# Mutating a nanobody against a bacterial HxlR-like helix-turn-helix protein

The target was a bacterial HxlR-like helix-turn-helix protein: MVILYHLKDWSKRYGELRKEMPGITEMTLSLQLKQLEECGLIARQVYGEKPPVKVVYSLNNFGKSFTPVLDAILNWGNEIAVQKGKYVKSIT

The starting binder was this nanobody, numbered sequentially along its chain: EVQLVESGGGVVQPGGSLRLSCVASRIDISVADMAWYRQTPGNQRDWLATIGNSGKTKYADSVKGRFTVSRDNAKNTVYLQMNSLRPEDTALYYCRDGVIDYWGQGTLVTVSS

Co-folded model of the target and the binder:
């Protein structure tokens, strides 16, 4: 999941995430963040009791445990991109 | 309200060591990025070190190799281990999370011969 990758090392505000994912709509980003929070993969921390509040997203402990899986998926994807077309025929 | 309380400052001779503590309340530091700053009279606060929620760290060149930031999530506390202290390290030291727009009282470190 692209959002989880962007939260892998550092916490981020909504605007920072949007800047790092050009082309994503605000509706899509907001929905995906809500879904990730509801799945228990990210934490949403709110600072302040009155507007304007600041909201920060980060991996929670469960989401952090997913980091090795994210790294493996990205490494596997890079290997496919480098070796695309050549390697498919070696399975005979 | 979020509160960050720094402690552990004091007077130390050059070459000495101190360990600063920052106890947080009303935020969970296990999901926050935390940072240390210092300020000398008449100057702006200087960034020293950051520790991410992932455990990843960054340091300013002026303290790299001498200072180590760490965290104890069970105690909701961030530490700054300061070794090989120099007189120019004399300052008021603050911790901060990356979002809060205000500063605590800080803890004073004085390095003098």

Every complex described here was modelled, and every binding outcome was predicted rather than measured.

Step 1. With p.Val99Pro, the binder's predicted grip neither tightened nor loosened. Val99, in CDR3, rested against target Arg13 and Val56, and proline did the same, which suggests that either small nonpolar side chain could cover this patch. The starting design remained the running best.

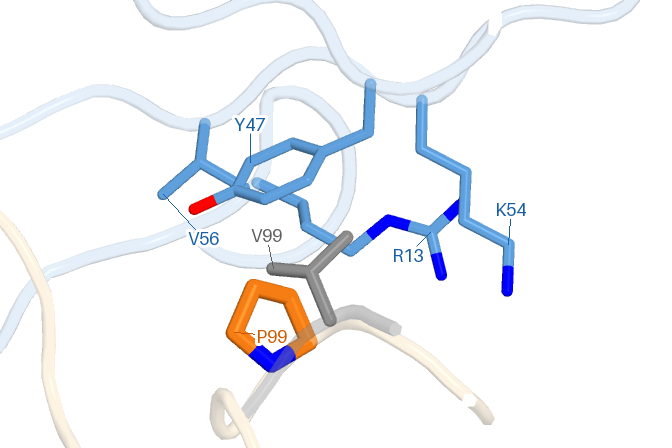
The p.Val99Pro site, with the old side chain in gray, the new one in orange, and target Arg13, Tyr47, Lys54 and Val56 in blue. Here and below, any dashes link polar atoms that lie close in one sampled model; only those that persist from model to model count as bonds in the text.

Step 2. Under p.Ile27Trp + p.Asp33Leu + p.Ser54Arg, predicted binding was impaired. In CDR1, Ile27 had lain against target Tyr47 and Asp33 had hydrogen-bonded to target Ser11; in CDR2, Ser54 had bonded to the backbone of target Asp9. The variant could not be placed reliably and was dropped. Added bulk or lost hydrogen bonds may have hurt, but no single mutation could be blamed.

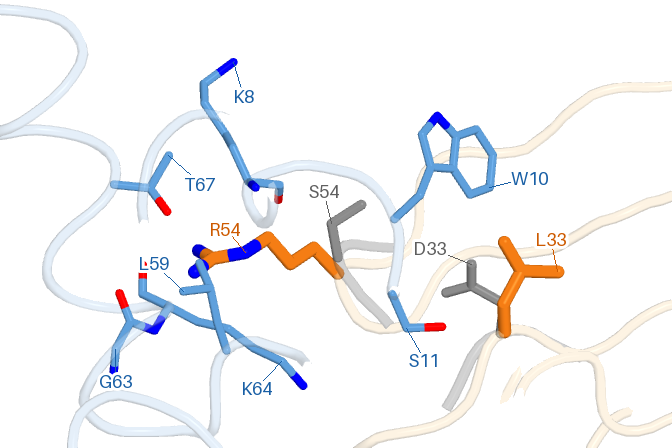
Mutations p.Asp33Leu + p.Ser54Arg, laid onto the earlier pose near target Lys8, Trp10, Ser11 and Lys64.

Step 3. Once the binder acquired p.Asp33Asn + p.Asn53Ser, the complex was predicted to be more stable. Asn33 kept aspartate's contacts with target Trp10 and Ser11, without the charge. In CDR2, Ser53 retained a backbone hydrogen bond to target Lys64 and added bonds to the target backbone from Asp9 to Ser11. Binder Ser54 also bonded more extensively to Asp9, although binder Asp28 and Val31 lost contacts with the target's strands. The shorter serine may have let CDR2 settle against the target loop, but neither mutation was tested alone. This pair became the running best.

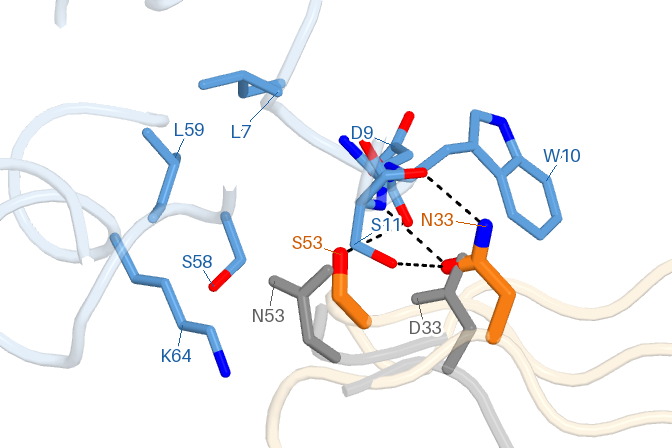
Mutations p.Asp33Asn + p.Asn53Ser, with target Asp9, Trp10, Ser11 and Lys64.

Step 4. The p.Ser54Arg variant fell far short of the running best in predicted binding. Binder Ser54 had hydrogen-bonded to target Asp9 through both backbone and side chain, whereas arginine yielded no dependable model. Although a positive charge might seem to suit aspartate, such a long side chain probably did not fit this close contact. Serine stayed.

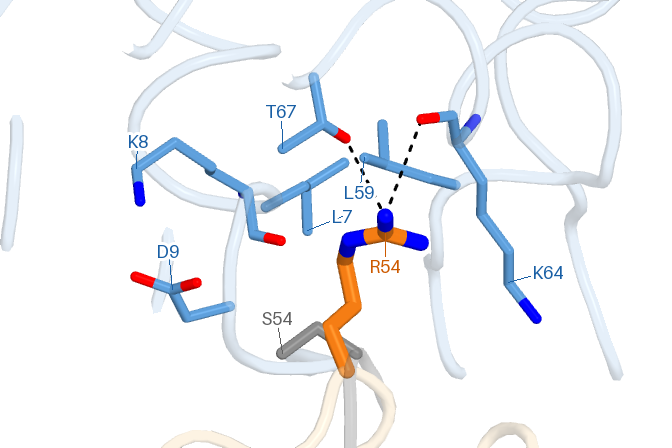
The p.Ser54Arg site, with target Leu7, Lys8, Asp9 and Lys64.

Step 5. When p.Ser54Asp was applied, predicted binding went down sharply. The binder's placement was uncertain, so new contacts could not be read. A carboxylate might have been repelled by target Asp9, serine's former partner, but since both charges fared badly, size and hydrogen-bond geometry plausibly mattered too. The mutation was discarded.

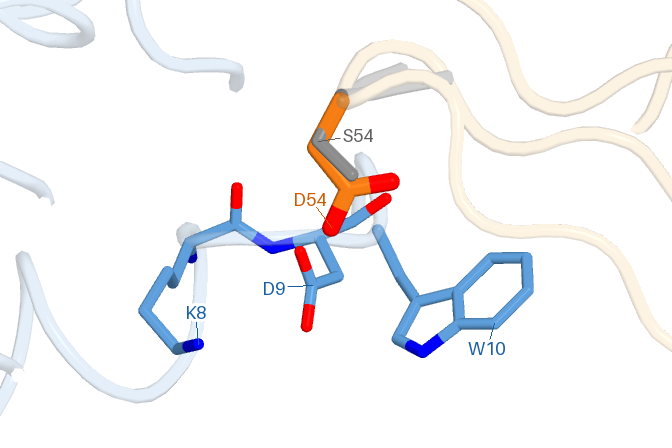
Mutation p.Ser54Asp, laid onto the earlier pose beside target Lys8, Asp9 and Trp10.

Step 6. Taken together, p.Val31Tyr + p.Ser54Thr appeared binding-neutral in the prediction. In CDR1, Val31 had only grazed the target; tyrosine lay against target Ala43, Gln45, Ser58 and Asn60, while its backbone bonded to Ser11 and Ser58. Binder Thr54 bonded to the backbone of target Lys8 and Asp9 and touched Lys64, but binder Asn33 and Ser53 lost some of their earlier bonds to that loop. Gains and losses may have cancelled, and the running best was unchanged.

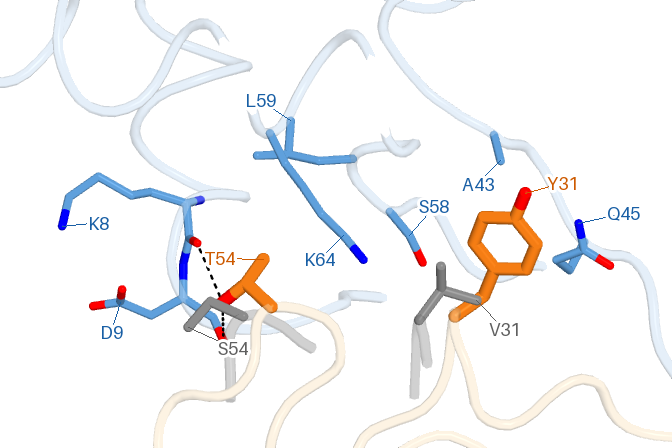
Mutations p.Val31Tyr + p.Ser54Thr, with target Lys8, Asp9, Ala43, Gln45, Ser58 and Lys64.

Step 7. With p.Ser53Gly + p.Ser54Arg + p.Ile100Arg, the predicted grip loosened greatly, and no trustworthy arrangement emerged. Glycine removed the hydroxyl that binder Ser53 had offered the target loop, and arginine replaced CDR3's Ile100, which had leaned on target Tyr47 and Lys54. Because p.Ser54Arg had been very damaging alone, this said little about the other two mutations. None was kept.

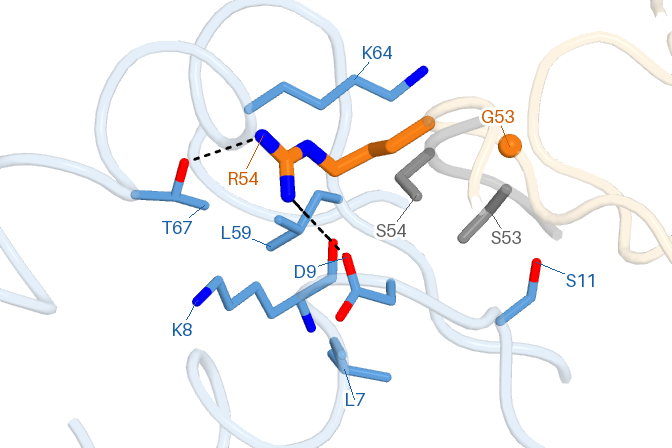
Mutations p.Ser53Gly + p.Ser54Arg, with target Lys8, Asp9, Ser11 and Lys64.

Step 8. Under p.Ser54Thr alone, computed binding was impaired, and the binder could not be positioned with confidence. Threonine keeps serine's hydroxyl but adds a methyl branch, so even modest bulk seemed unwelcome beside target Asp9. By comparison, binder Tyr31 had probably offset this cost in step 6. Serine was again retained.

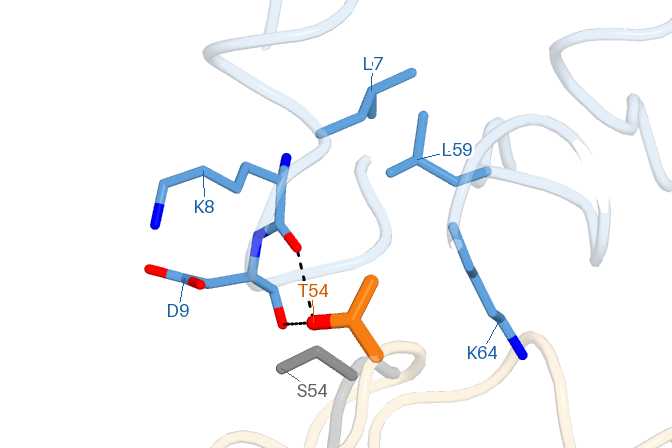
The p.Ser54Thr site, with target Leu7, Lys8, Asp9 and Lys64.

Step 9. Once the binder acquired p.Val31Leu, the modelled complex was more stable. Where valine had made only glancing contact, leucine settled against target Ala43, Gln45 and Ser58, and its backbone hydrogen-bonded to target Ser11. Its extra reach probably let it cover the strand surface, with only small changes in CDR2's bonding. This variant became the running best.

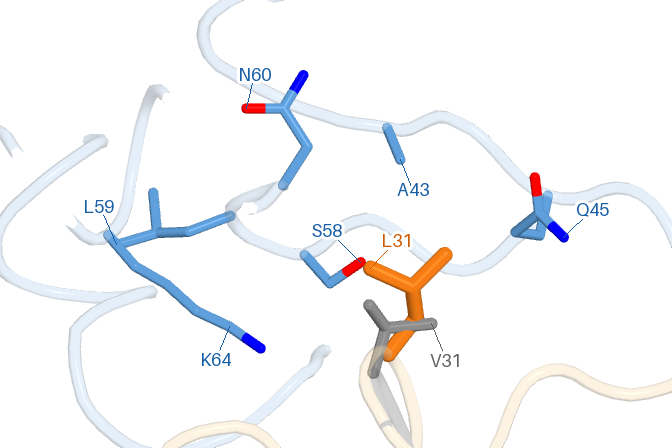
The p.Val31Leu site, with target Ala43, Gln45 and Ser58.

Step 10. The p.Ile29Val variant paralleled the running best in predicted binding. Neither residue at this CDR1 position made lasting contact with the target, so trimming one carbon presumably changed little at the interface. The mutation was not adopted at this step.

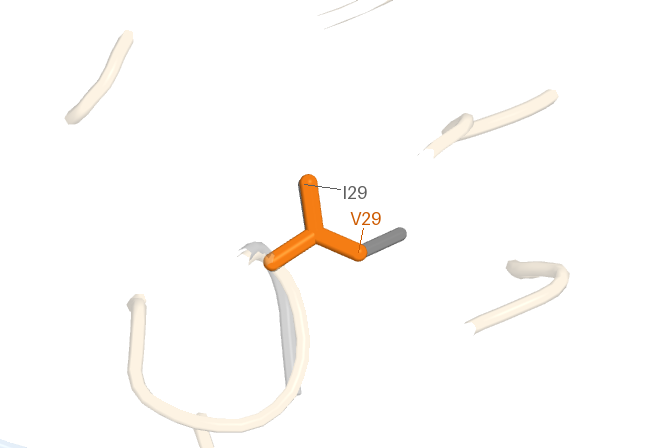
The p.Ile29Val site, with no target residue close enough to be drawn.

Step 11. When p.Ile29Val + p.Ala32Asn + p.Val99Asn was applied, predicted binding went up. In CDR1, Ala32 had merely brushed target Ser11, whereas Asn32 hydrogen-bonded to target Gln45 and Tyr47. Binder Asn99 kept valine's contact with target Val56 and traded packing against Arg13 for packing against Ser11 and a bond to its backbone. Val29 still had no steady partner, and binder Val2, Ile27 and Leu31 lost some packing. Amides can both donate and accept hydrogen bonds, so one or both asparagines probably supplied the gain. All three mutations entered the running best.

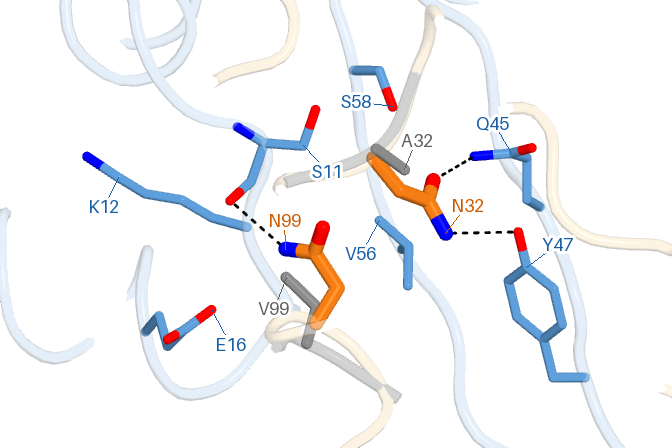
Mutations p.Ala32Asn + p.Val99Asn, with target Ser11, Gln45, Tyr47 and Val56.

Step 12. Taken together, p.Arg26Ser + p.Ser53Gly + p.Ser54Asp appeared to disfavor predicted binding strongly. CDR1's Arg26 had scarcely reached target Tyr47, but binder Ser53 and Ser54 had hydrogen-bonded to target Ser11 and Asp9, respectively. The variant had no reliable placement and was set aside. The CDR2 changes were the likelier cause, particularly given step 5.

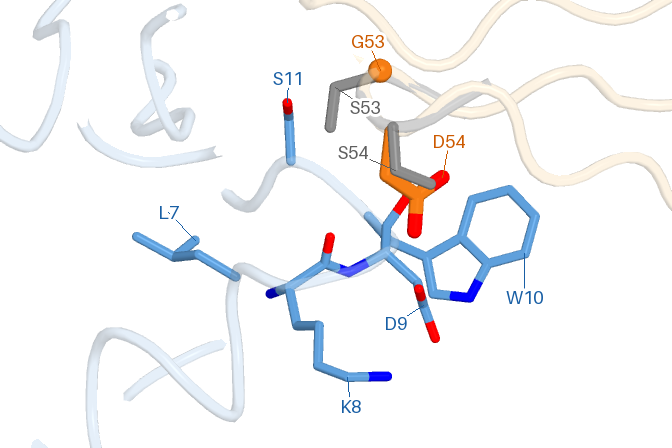
Mutations p.Ser53Gly + p.Ser54Asp, laid onto the earlier pose near target Asp9, Trp10 and Ser11.

Step 13. With p.Arg26Gln, the predicted grip was essentially unchanged. Binder Arg26 had formed a salt bridge with target Glu49 in the starting design, but by now it only skimmed target Tyr47, as did glutamine. Its charge therefore seemed dispensable here, and the running best stood.

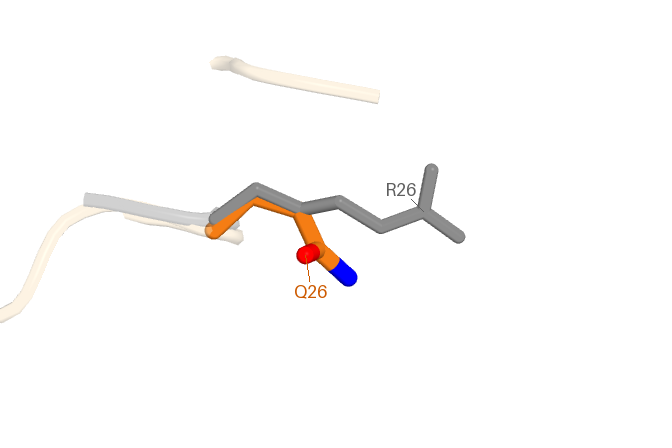
The p.Arg26Gln site, with no target residue near enough to be shown.

Step 14. Under p.Asp28Ser, predicted binding was impaired. CDR1's Asp28 had lightly touched target Gln45 and Tyr47, and serine made no persistent contact. Elsewhere, binder Leu31 lost its bond to target Ser11 and its packing against Ser58, and binder Thr50 lost target Trp10, while other packing returned at target Ala43 and Tyr47. These mixed changes did not clearly explain the result, though aspartate may have helped shape CDR1. Asp28 stayed.

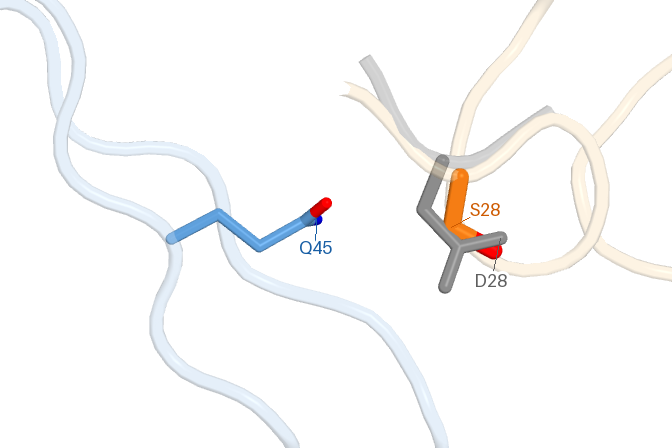
The p.Asp28Ser site, with target Gln45.

Step 15. Once the binder acquired p.Ser30Tyr + p.Asn33Leu + p.Ser53Ile, the complex was predicted to be far less stable. Binder Ser30 had bonded through its backbone to target Lys64, and binder Asn33 and Ser53 had bonded to target Ser11. Larger, more hydrophobic side chains may have crowded this polar surface and left its hydrogen-bonding groups unpaired. With no dependable model or single mutants, the cause remained unresolved, and the set was dropped.

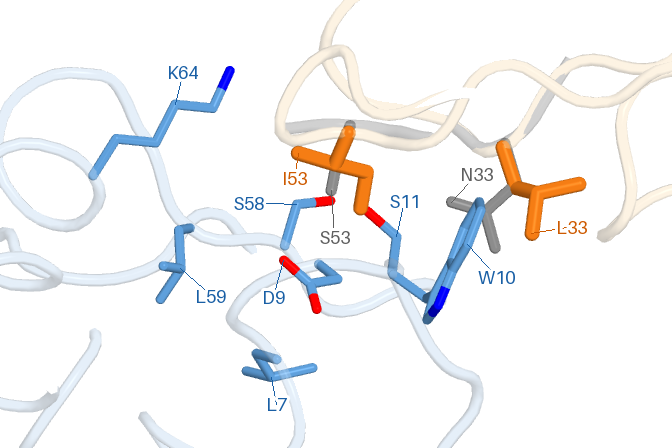
Mutations p.Asn33Leu + p.Ser53Ile, laid onto the earlier pose near target Asp9, Trp10, Ser11 and Lys64.

Step 16. The p.Ser30Asn variant outperformed the running best in predicted binding. In CDR1, Asn30 kept serine's backbone bond to target Lys64 and added side-chain hydrogen bonds to Asn61 and Lys64 on a target helix. The longer amide apparently reached partners that the hydroxyl could not. Binder Val2 and Leu31 also regained contact with target Tyr47 and Ala43, respectively. The mutation was carried forward.

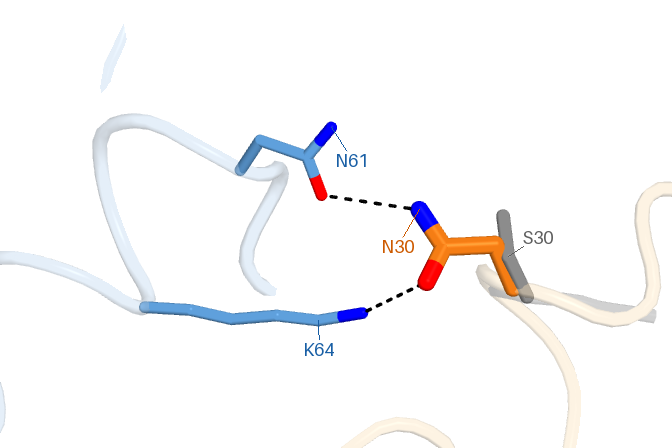
The p.Ser30Asn site, with target Asn61 and Lys64.

Step 17. When p.Ile100Tyr was applied, predicted binding went down. Like isoleucine, tyrosine lay against target Tyr47 and Lys54; it also reached Arg13, Val55 and Val56 and bonded to the Val55 backbone. However, the backbone bond to target Lys54 disappeared, binder Leu31 lost contacts with target Ser11 and Ser58, and binder Thr50 left target Trp10. The ring may have shifted the binder enough to outweigh its wider contact. Isoleucine was retained.

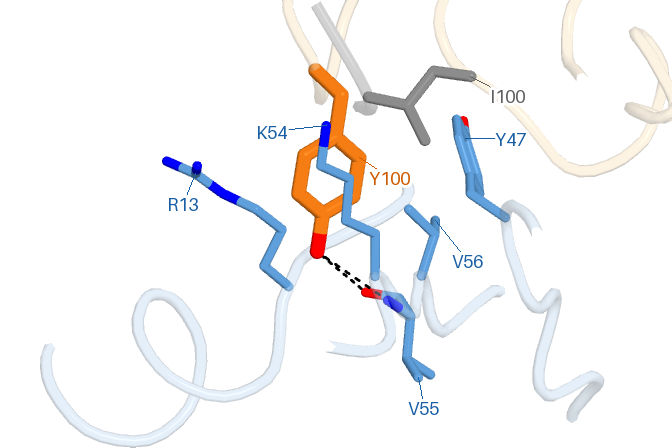
The p.Ile100Tyr site, with target Arg13, Tyr47, Lys54, Val55 and Val56.

The best design overall came from step 16 and carried p.Ile29Val + p.Ser30Asn + p.Val31Leu + p.Ala32Asn + p.Asp33Asn + p.Asn53Ser + p.Val99Asn. It was predicted to bind far better than the starting design, and its interface was modelled with confidence.

Its sequence was: EVQLVESGGGVVQPGGSLRLSCVASRIDVNLNNMAWYRQTPGNQRDWLATIGSSGKTKYADSVKGRFTVSRDNAKNTVYLQMNSLRPEDTALYYCRDGNIDYWGQGTLVTVSS

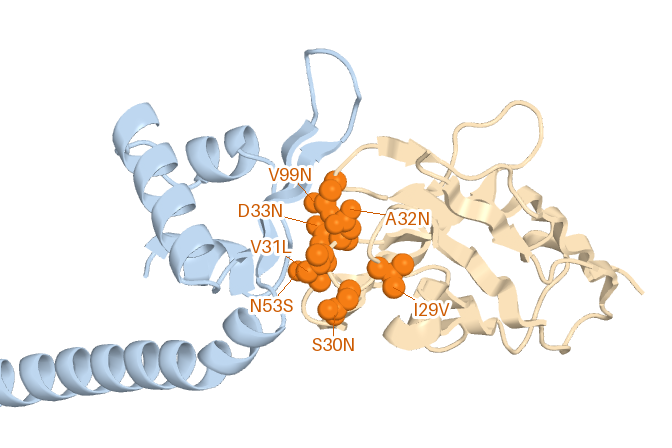
The whole final complex, with the target in pale blue, the binder in pale orange, and side chains that differ from the start as orange spheres.

So what did this target want from a binder? The predictions favored compact, uncharged hydrogen-bonding side chains facing the target loop from Asp9 to Ser11: asparagine at binder positions 33 and 99, and serine at 53 and 54. Alongside them, binder Lys56 formed a salt bridge with target Asp9 and joined Thr50 and Lys58 against target Trp10, although those positions were never varied. Binder Asn30 reached the target helix at Asn61 and Lys64, and binder Asn32 engaged target Gln45 and Tyr47. On the target's strands, the predictions favored medium-sized aliphatic residues, with binder Leu31 against Ala43, Gln45 and Ser58, and binder Ile100 against Tyr47 and Lys54. Of the gains, only Asn30 and Leu31 were isolated by single mutations.

The predictions argued against charge or extra bulk at binder position 54, tyrosine at 100, serine in place of Asp28, and large hydrophobic residues introduced together at 30, 33 and 53. Overall, they favored side chains just long enough to reach a partner while leaving the neighboring loops seated.